# Designing a minibinder for lumazine synthase

The target is 6,7-dimethyl-8-ribityllumazine synthase from Lactococcus lactis subsp. cremoris.

Target sequence: MTVFEGNLTTGNAKYGIVVARFNEFINAKLLAGALDALKRHGVQEEQIDIAWVPGAFEIPLIAQKMASSDKYDAIICLGTVIRGSTSHYDFVCSEVSKGIAHVSLNSNIPVMFGVLTTENIEQAIERSGTKAGNKGFEVAVGAIEMVDLMAKMS

Starting binder: GGEEEEEEEEREKYYRNLYYELKELVKRHLKKIKNEKKRKKYEEIAKNIKGDNWREKFLKLIALYQAIEARLMAEAAAQ

Predicted starting complex, target first:
């Protein structure tokens, strides 16, 4: 029986981060959490590229551009969609999640879904801070694990 | 008693800190608004935010922040 598990070891892996500007108060905290996770696991600043996009809907396109560049071992997508801030909440959430998954499967690298989808701003704050954890931190740790898992299976 | 009051004090500090953090972001975004009439309106709203506790004040500032964000996107699209 062979068991593949990713360790939280980073080596020379390169990470692309796509972060939405809309809901910047939340998304900046998600980015800080993701960077904190990467740095705590030994990732150097030169191993990280950050692209800011206008809103969550633009995330999949830039994730795809990063993935197709062959520069990155994983991509971390950060954004926030709050019900009631747009009449298209369900549509945006669906298109963003499907787009991010599509990029990952087509590029054969991890593309992490760090997009908060919440009923209100307070829920988003709780998932983007230290009080209830930070989704950006969580998905960055997941990216490290997935990069190592992919390497072990190659 | 004491445990409940301590938790309420911690919650008040939490929202107070969030409020001032957001206020700094609001100030930066307000400087970017091109329409002077809209900028002055938003500044007046920010100046007069009232509430019975820091959570109420924070939620009102969030509503203002979201309006400012939408305005900035509209002004960028008009360029």
């Amino acid at each position: 029986m062979t068991v593949f598990e990713g360790n939280l070891t980073t080596g020379n892996a390169k990470y692309g981060i796509v972060v939405a500007r809309f809901n910047e108060f939340i998304n900046a905290k998600l980015l800080a959490g993701a960077l904190d996770a990467l740095k705590r696991h030994g990732v150097q600043e030169e191993q990280i590229d950050i692209a800011w996009v206008p809103g969550a809907f633009e995330i999949p396109l830039i994730a795809q551009k990063m993935a197709s560049s062959d520069k990155y071992d994983a991509i971390i997508c950060l954004g926030t969609v709050i019900r009631g801030s747009t009449s298209h909440y369900d549509f945006v959430c669906s298109e963003v999640s499907k787009g991010i998954a599509h990029v990952s499967l087509n590029s054969n690298i991890p593309v992490m879904f760090g997009v908060l989808t919440t009923e209100n701003i307070e829920q988003a704050i709780e998932r983007s801070g230290t009080k209830a954890g930070n989704k950006g931190f969580e998905v960055a740790v997941g990216a490290i694990e997935m990069v190592d898992l992919m390497a072990k299976m190659s | 008693g004491g445990e409940e009051e301590e938790e309420e004090e911690e919650r008040e500090k939490y929202y107070r800190n969030l409020y001032y953090e957001l206020k700094e972001l609001v100030k930066r975004h307000l400087k970017k608004i091109k329409n002077e009439k809209k900028r002055k309106k938003y500044e007046e709203i920010a100046k007069n935010i009232k509430g019975d506790n820091w959570r109420e004040k924070f939620l009102k500032l969030i509503a203002l922040y979201q309006a400012i964000e939408a305005r900035l996107m509209a002004e960028a699209a008009a360029q």

All structures and binding effects here are computed predictions, not measurements.

## Step 1

What happens when Glu69, in the binder's third helix, changes to Asn?

Prediction: Affinity is expected to fall sharply. Glu69 rests against target Phe22 and hydrogen-bonds to the backbone of Asn23 and Glu24, whereas Asn only grazes Phe22. A carboxylate probably suits this backbone better than a neutral amide. The starting binder remains the parent sequence.

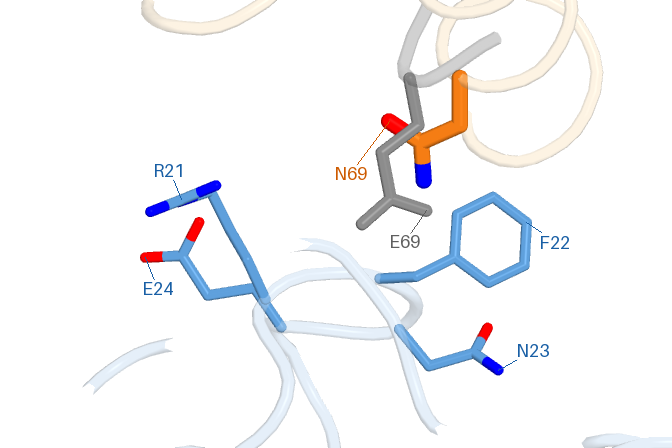
Binder Glu69 (gray) to Asn (orange), with target Arg21, Phe22, Asn23 and Glu24 in blue. Dashes in these pictures mark polar contacts in a single prediction; a bond that most other predictions lack is treated as absent in the text.

## Step 2

How does the binder fare with Ile33 to Val, Ala63 to Lys, Tyr65 to Leu and Ala70 to Arg?

Prediction: Together they are expected to enhance affinity, and all four enter the parent sequence. Lys63 reaches target Ile121 and Arg70 reaches Phe22, where the alanines make no lasting contact. Binder Gln66 gains a hydrogen bond to target Asn23. Leu65 gives up tyrosine's bonds to the target backbone, and Val33, in a loop, stays off the interface. The gains may outweigh the losses, but no single change can be credited.

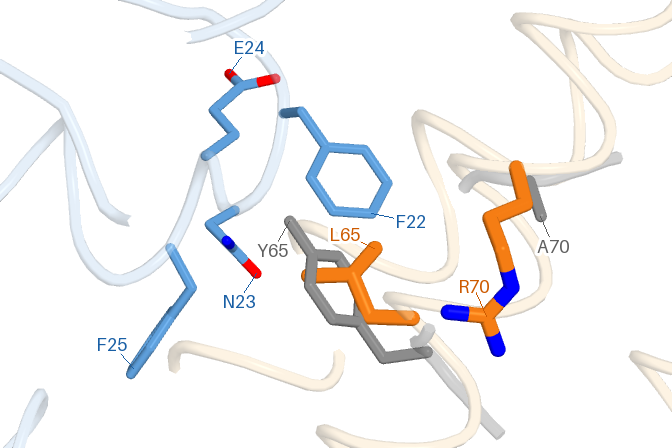
Binder Tyr65 to Leu and Ala70 to Arg, beside target Phe22 through Phe25.

## Step 3

What follows from changing binder His29 to Met, Glu44 to Lys, Leu65 to Tyr and Glu69 to Asp?

Prediction: Expected affinity is about the same, so the parent sequence stays. Met29 loses histidine's hydrogen bond to target Glu24. Asp69 keeps contact with target Phe22 and the Asn23 backbone but releases Glu24. Tyr65 bonds to the backbone of target Glu24 and Phe25, perhaps compensating. Position 44 makes no steady contact.

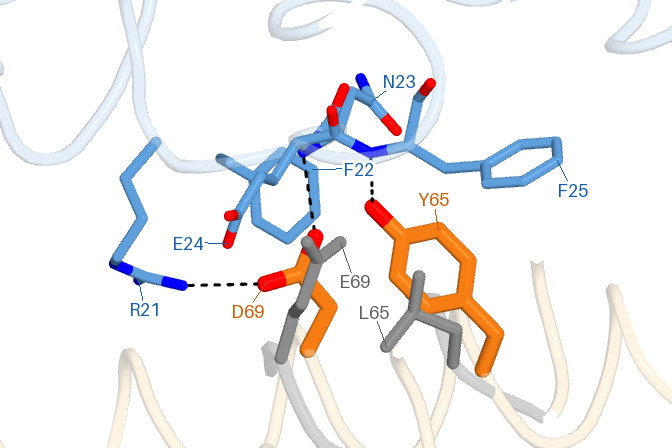
Binder Glu69 to Asp and Leu65 to Tyr, beside target Arg21 through Phe25.

## Step 4

What does binder Glu69 to Thr do?

Prediction: It is expected to reduce affinity and is not kept. Thr still lies against target Phe22 but makes neither backbone hydrogen bond, suggesting that packing alone cannot replace the carboxylate.

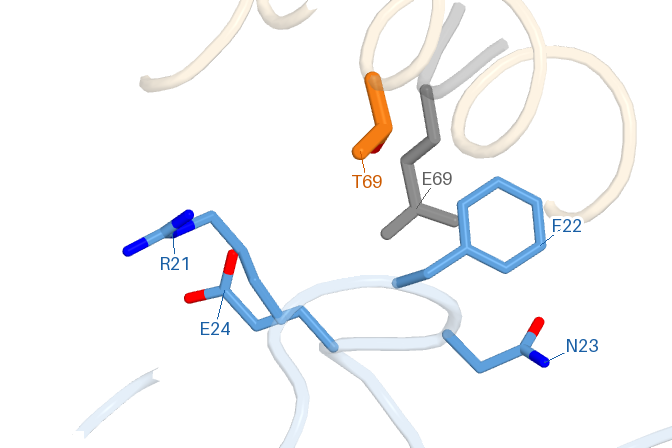
Binder Glu69 to Thr, with target Arg21 through Glu24.

## Step 5

What if binder Leu65 changes to His?

Prediction: Little difference in affinity is expected, and Leu stays. Leu only brushes target Phe25, while His sits against it and hydrogen-bonds to its backbone. These added contacts bring no evident benefit.

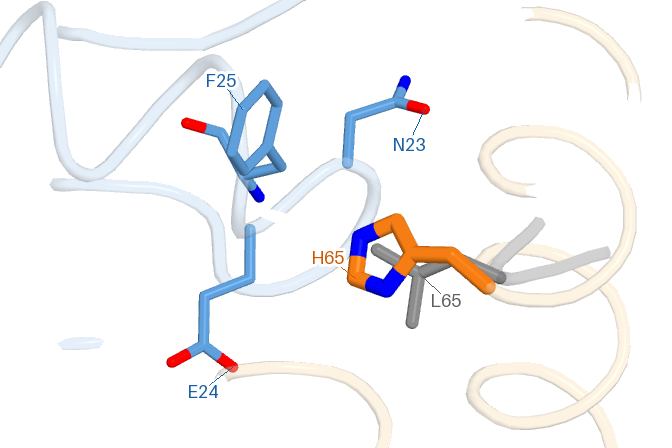
Binder Leu65 to His, near target Asn23, Glu24 and Phe25.

## Step 6

How does Ile62 to Met, in the third helix, affect the binder?

Prediction: Enhanced affinity is expected, and Met62 joins the parent sequence. Ile contacts target Phe25 and Ile121; Met keeps both and adds Ile26. Binder Leu59 also settles against target Ile121. The longer, unbranched side chain probably fits further into this hydrophobic patch.

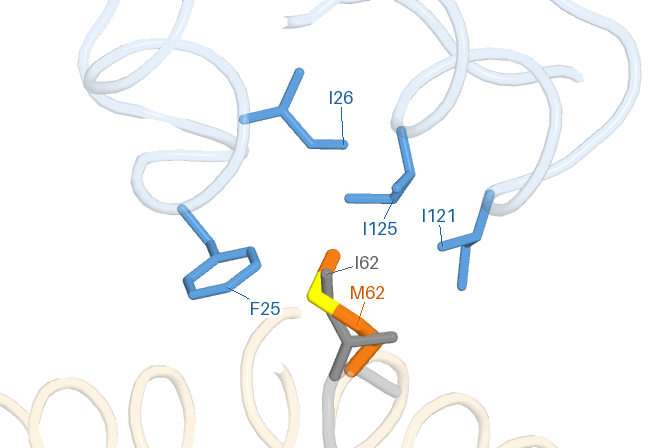
Binder Ile62 to Met, among target Phe25, Ile26, Ile121 and Ile125.

## Step 7

What comes of binder Tyr15 to Gly, Leu18 to Ile, Met62 to Leu and Leu65 to Val?

Prediction: The set is expected to reduce affinity greatly and is dropped. Gly15 loses tyrosine's hydrogen bond to target Glu122. Leu62 keeps target Ile121 but trades Phe25 and Ile26 for Ile125. Ile18 only skims target Phe25, and Val65 loses it. Uncovering that aromatic ring may contribute, though the four effects cannot be separated.

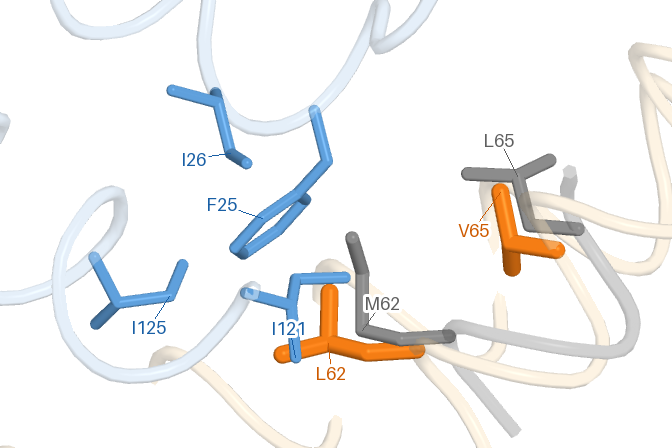
Binder Met62 to Leu and Leu65 to Val, with target Phe25, Ile26, Ile121 and Ile125.

## Step 8

What is the effect of changing the binder's own Glu24 to Val?

Prediction: Affinity is expected to hold steady. Neither side chain at this first-helix position makes lasting contact with the target, and the parent sequence keeps Glu.

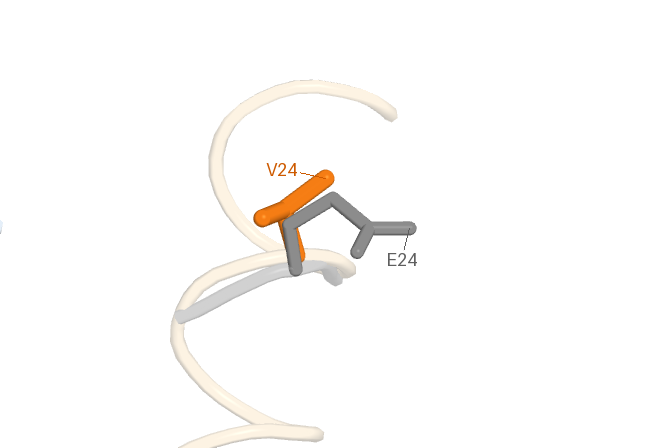
Binder Glu24 to Val, with no target residue close enough to draw.

## Step 9

How does the binder respond to Trp54 to Met?

Prediction: No appreciable shift in affinity is expected, so Trp stays. Although the third helix supplies much of the interface, neither residue at this position in it engages the target.

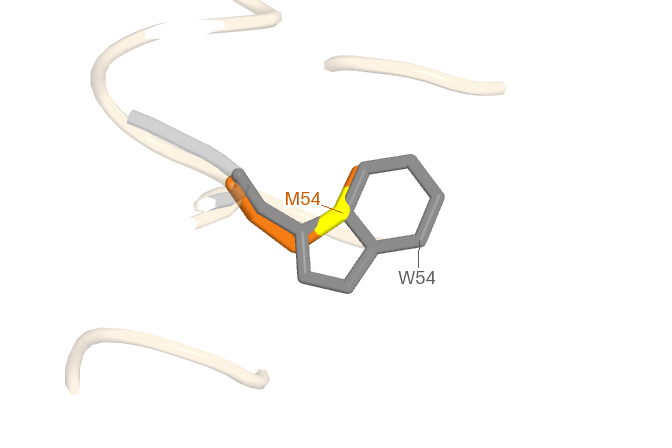
Binder Trp54 to Met, with no target residue within drawing range.

## Step 10

What results from binder Leu18 to Met, Glu21 to Leu, Glu69 to Gln and Arg70 to Thr?

Prediction: Reduced affinity is expected, and none is carried forward. Leu21 cannot keep glutamate's salt bridge to target Lys29. Thr70 makes only glancing contact with target Phe22, and binder Met73 loses that ring. Gln69 still bonds to the target backbone, now at Arg21 and Asn23. Met18 adds target Ile125, apparently too little to offset the losses.

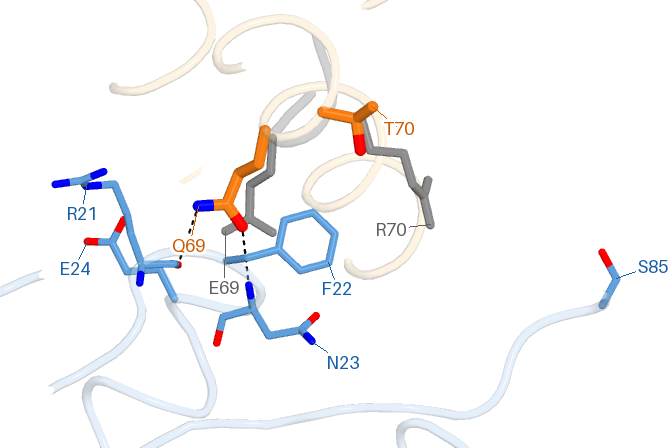
Binder Glu69 to Gln and Arg70 to Thr, with target Arg21 through Glu24 and Ser85.

## Step 11

What happens with binder Leu22 to Phe, Leu59 to Ala, Met62 to Ala and Arg70 to His?

Prediction: Expected affinity drops steeply, and the parent sequence stands. The original residues cover target Phe22, Phe25, Ile26 and Ile121. The variant cannot be placed reliably, so its contacts are unknown. Lost hydrophobic bulk at 59 and 62 is one possible cause.

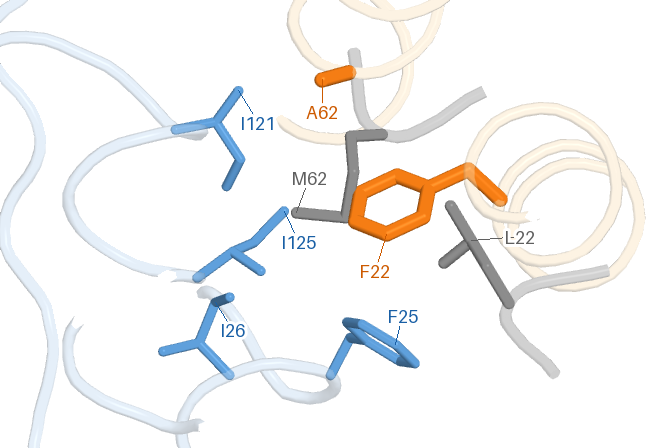
Binder Met62 to Ala and Leu22 to Phe, with target Phe25, Ile26, Ile121 and Ile125.

## Step 12

What does Lys13 to Arg do in the binder's first helix?

Prediction: It is expected to leave affinity essentially unchanged and is not adopted. The positive charge is preserved, and neither residue holds a contact with the target.

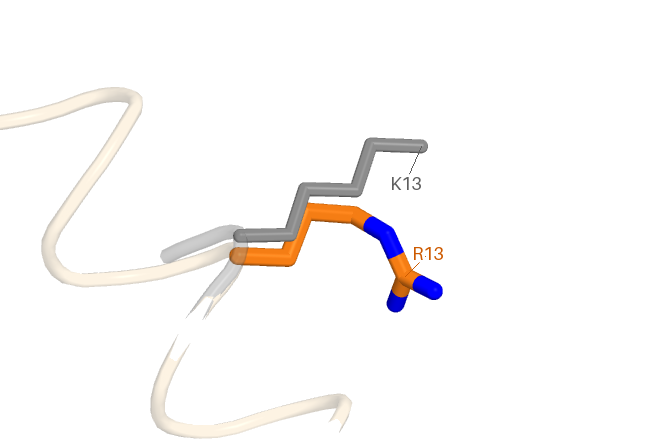
Binder Lys13 to Arg, with no target residue near enough to show.

## Step 13

How do binder Arg11 to Trp, Tyr14 to Met, Leu18 to Val and Glu69 to Ile perform together?

Prediction: A large reduction in affinity is expected, so they are discarded. In the parent sequence, Arg11 is off the interface, Tyr14 grazes target Ile125 and Leu18 meets target Phe25. The variant's placement is uncertain, but the Ile side chain cannot form Glu69's hydrogen bonds, which plausibly contributes.

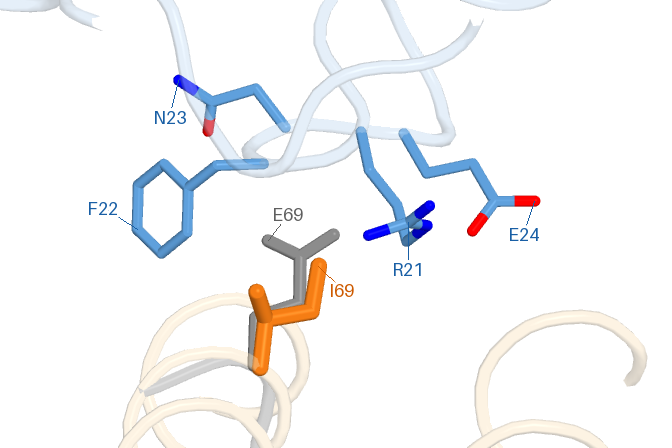
Binder Glu69 to Ile, overlaid on the parent sequence's pose, with target Arg21 through Glu24.

## Step 14

What if the binder takes Leu18 to Met, Arg55 to Ala, Met62 to Leu and Glu69 to Leu?

Prediction: These changes are expected to reduce affinity severely and are not retained. No dependable bound arrangement emerges. Chemically, Ala cannot keep Arg55's salt bridge to target Glu122, nor can Leu reproduce Glu69's bonds to the target backbone. Either loss could matter, as could replacing Met62.

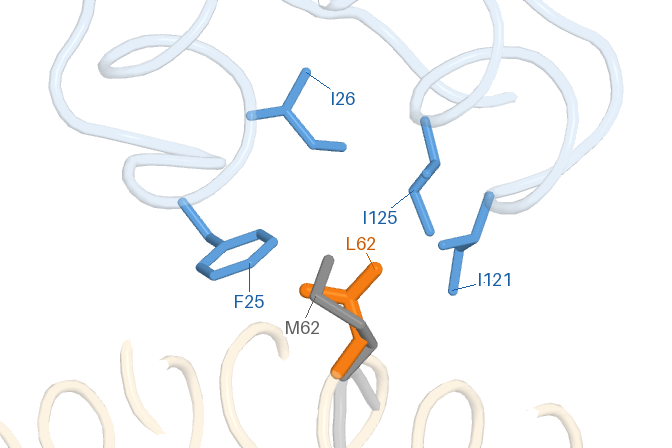
Binder Met62 to Leu, with target Phe25, Ile26, Ile121 and Ile125.

## Step 15

How does binder Glu69 to Gly turn out?

Prediction: Much weaker affinity is expected, and Glu stays. Gly loses the bonds to the target's Asn23 and Glu24 backbone and scarcely meets Phe22. Its flexibility may also loosen the binder's helix.

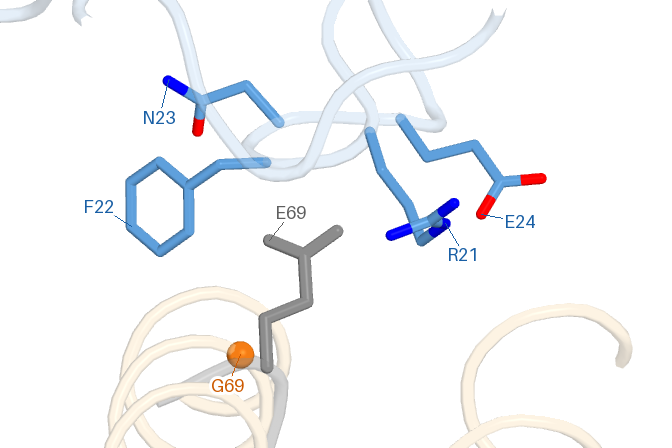
Binder Glu69 to Gly, beside target Arg21 through Glu24.

## Step 16

What does binder Leu18 to Met do alone?

Prediction: Similar affinity is expected, so Leu remains. Met keeps the contact with target Phe25 and adds Ile125 without clear gain. This suggests that Met18 by itself does not explain steps 10 and 14.

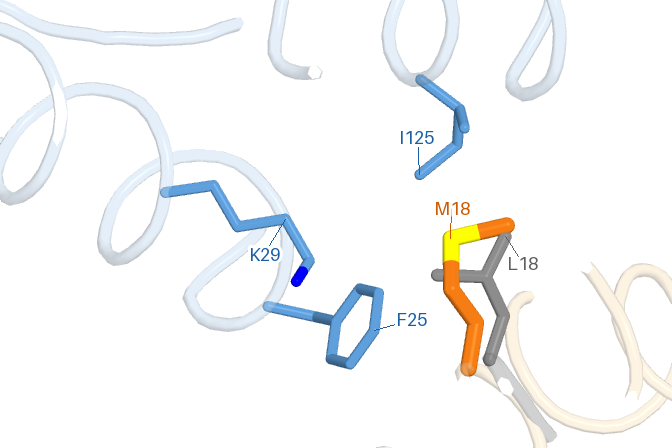
Binder Leu18 to Met, near target Phe25, Lys29 and Ile125.

## The best design and what the predictions favor

The best design carries Ile33 to Val, Ile62 to Met, Ala63 to Lys, Tyr65 to Leu and Ala70 to Arg. Its interface is modelled with confidence, and its expected affinity is far above the starting binder's.

Final sequence: GGEEEEEEEEREKYYRNLYYELKELVKRHLKKVKNEKKRKKYEEIAKNIKGDNWREKFLKLMKLLQAIERRLMAEAAAQ

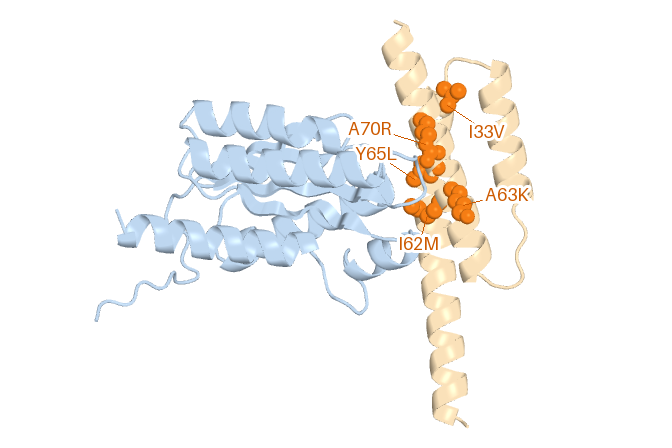
The final complex, with the target pale blue, the binder pale orange and side chains that differ from the start as orange spheres.

The predictions favor a hydrophobic center with polar anchors around it. Binder Leu18, Leu22, Leu25 and Phe58 surround target Phe25, while a flexible Met at binder position 62 spans target Phe25, Ile26 and Ile121.

At binder position 69 they favor a carboxylate that bonds to the target backbone. Glu is best supported, and Asp is tolerated in one combination. Nearby, the long side chains of binder Arg70 and Met73 cover target Phe22, and binder Gln66 bonds to target Asn23. Binder Tyr15 and Arg55 pair with target Glu122, and binder Glu21 with target Lys29, though none of these supporting residues is tested alone.

The predictions argue against neutral replacements for binder Glu69 and against combinations that thin the hydrophobic center or remove salt bridges. Single changes away from the interface offer little, and extra contacts at binder positions 18 and 65 do not by themselves raise expected affinity.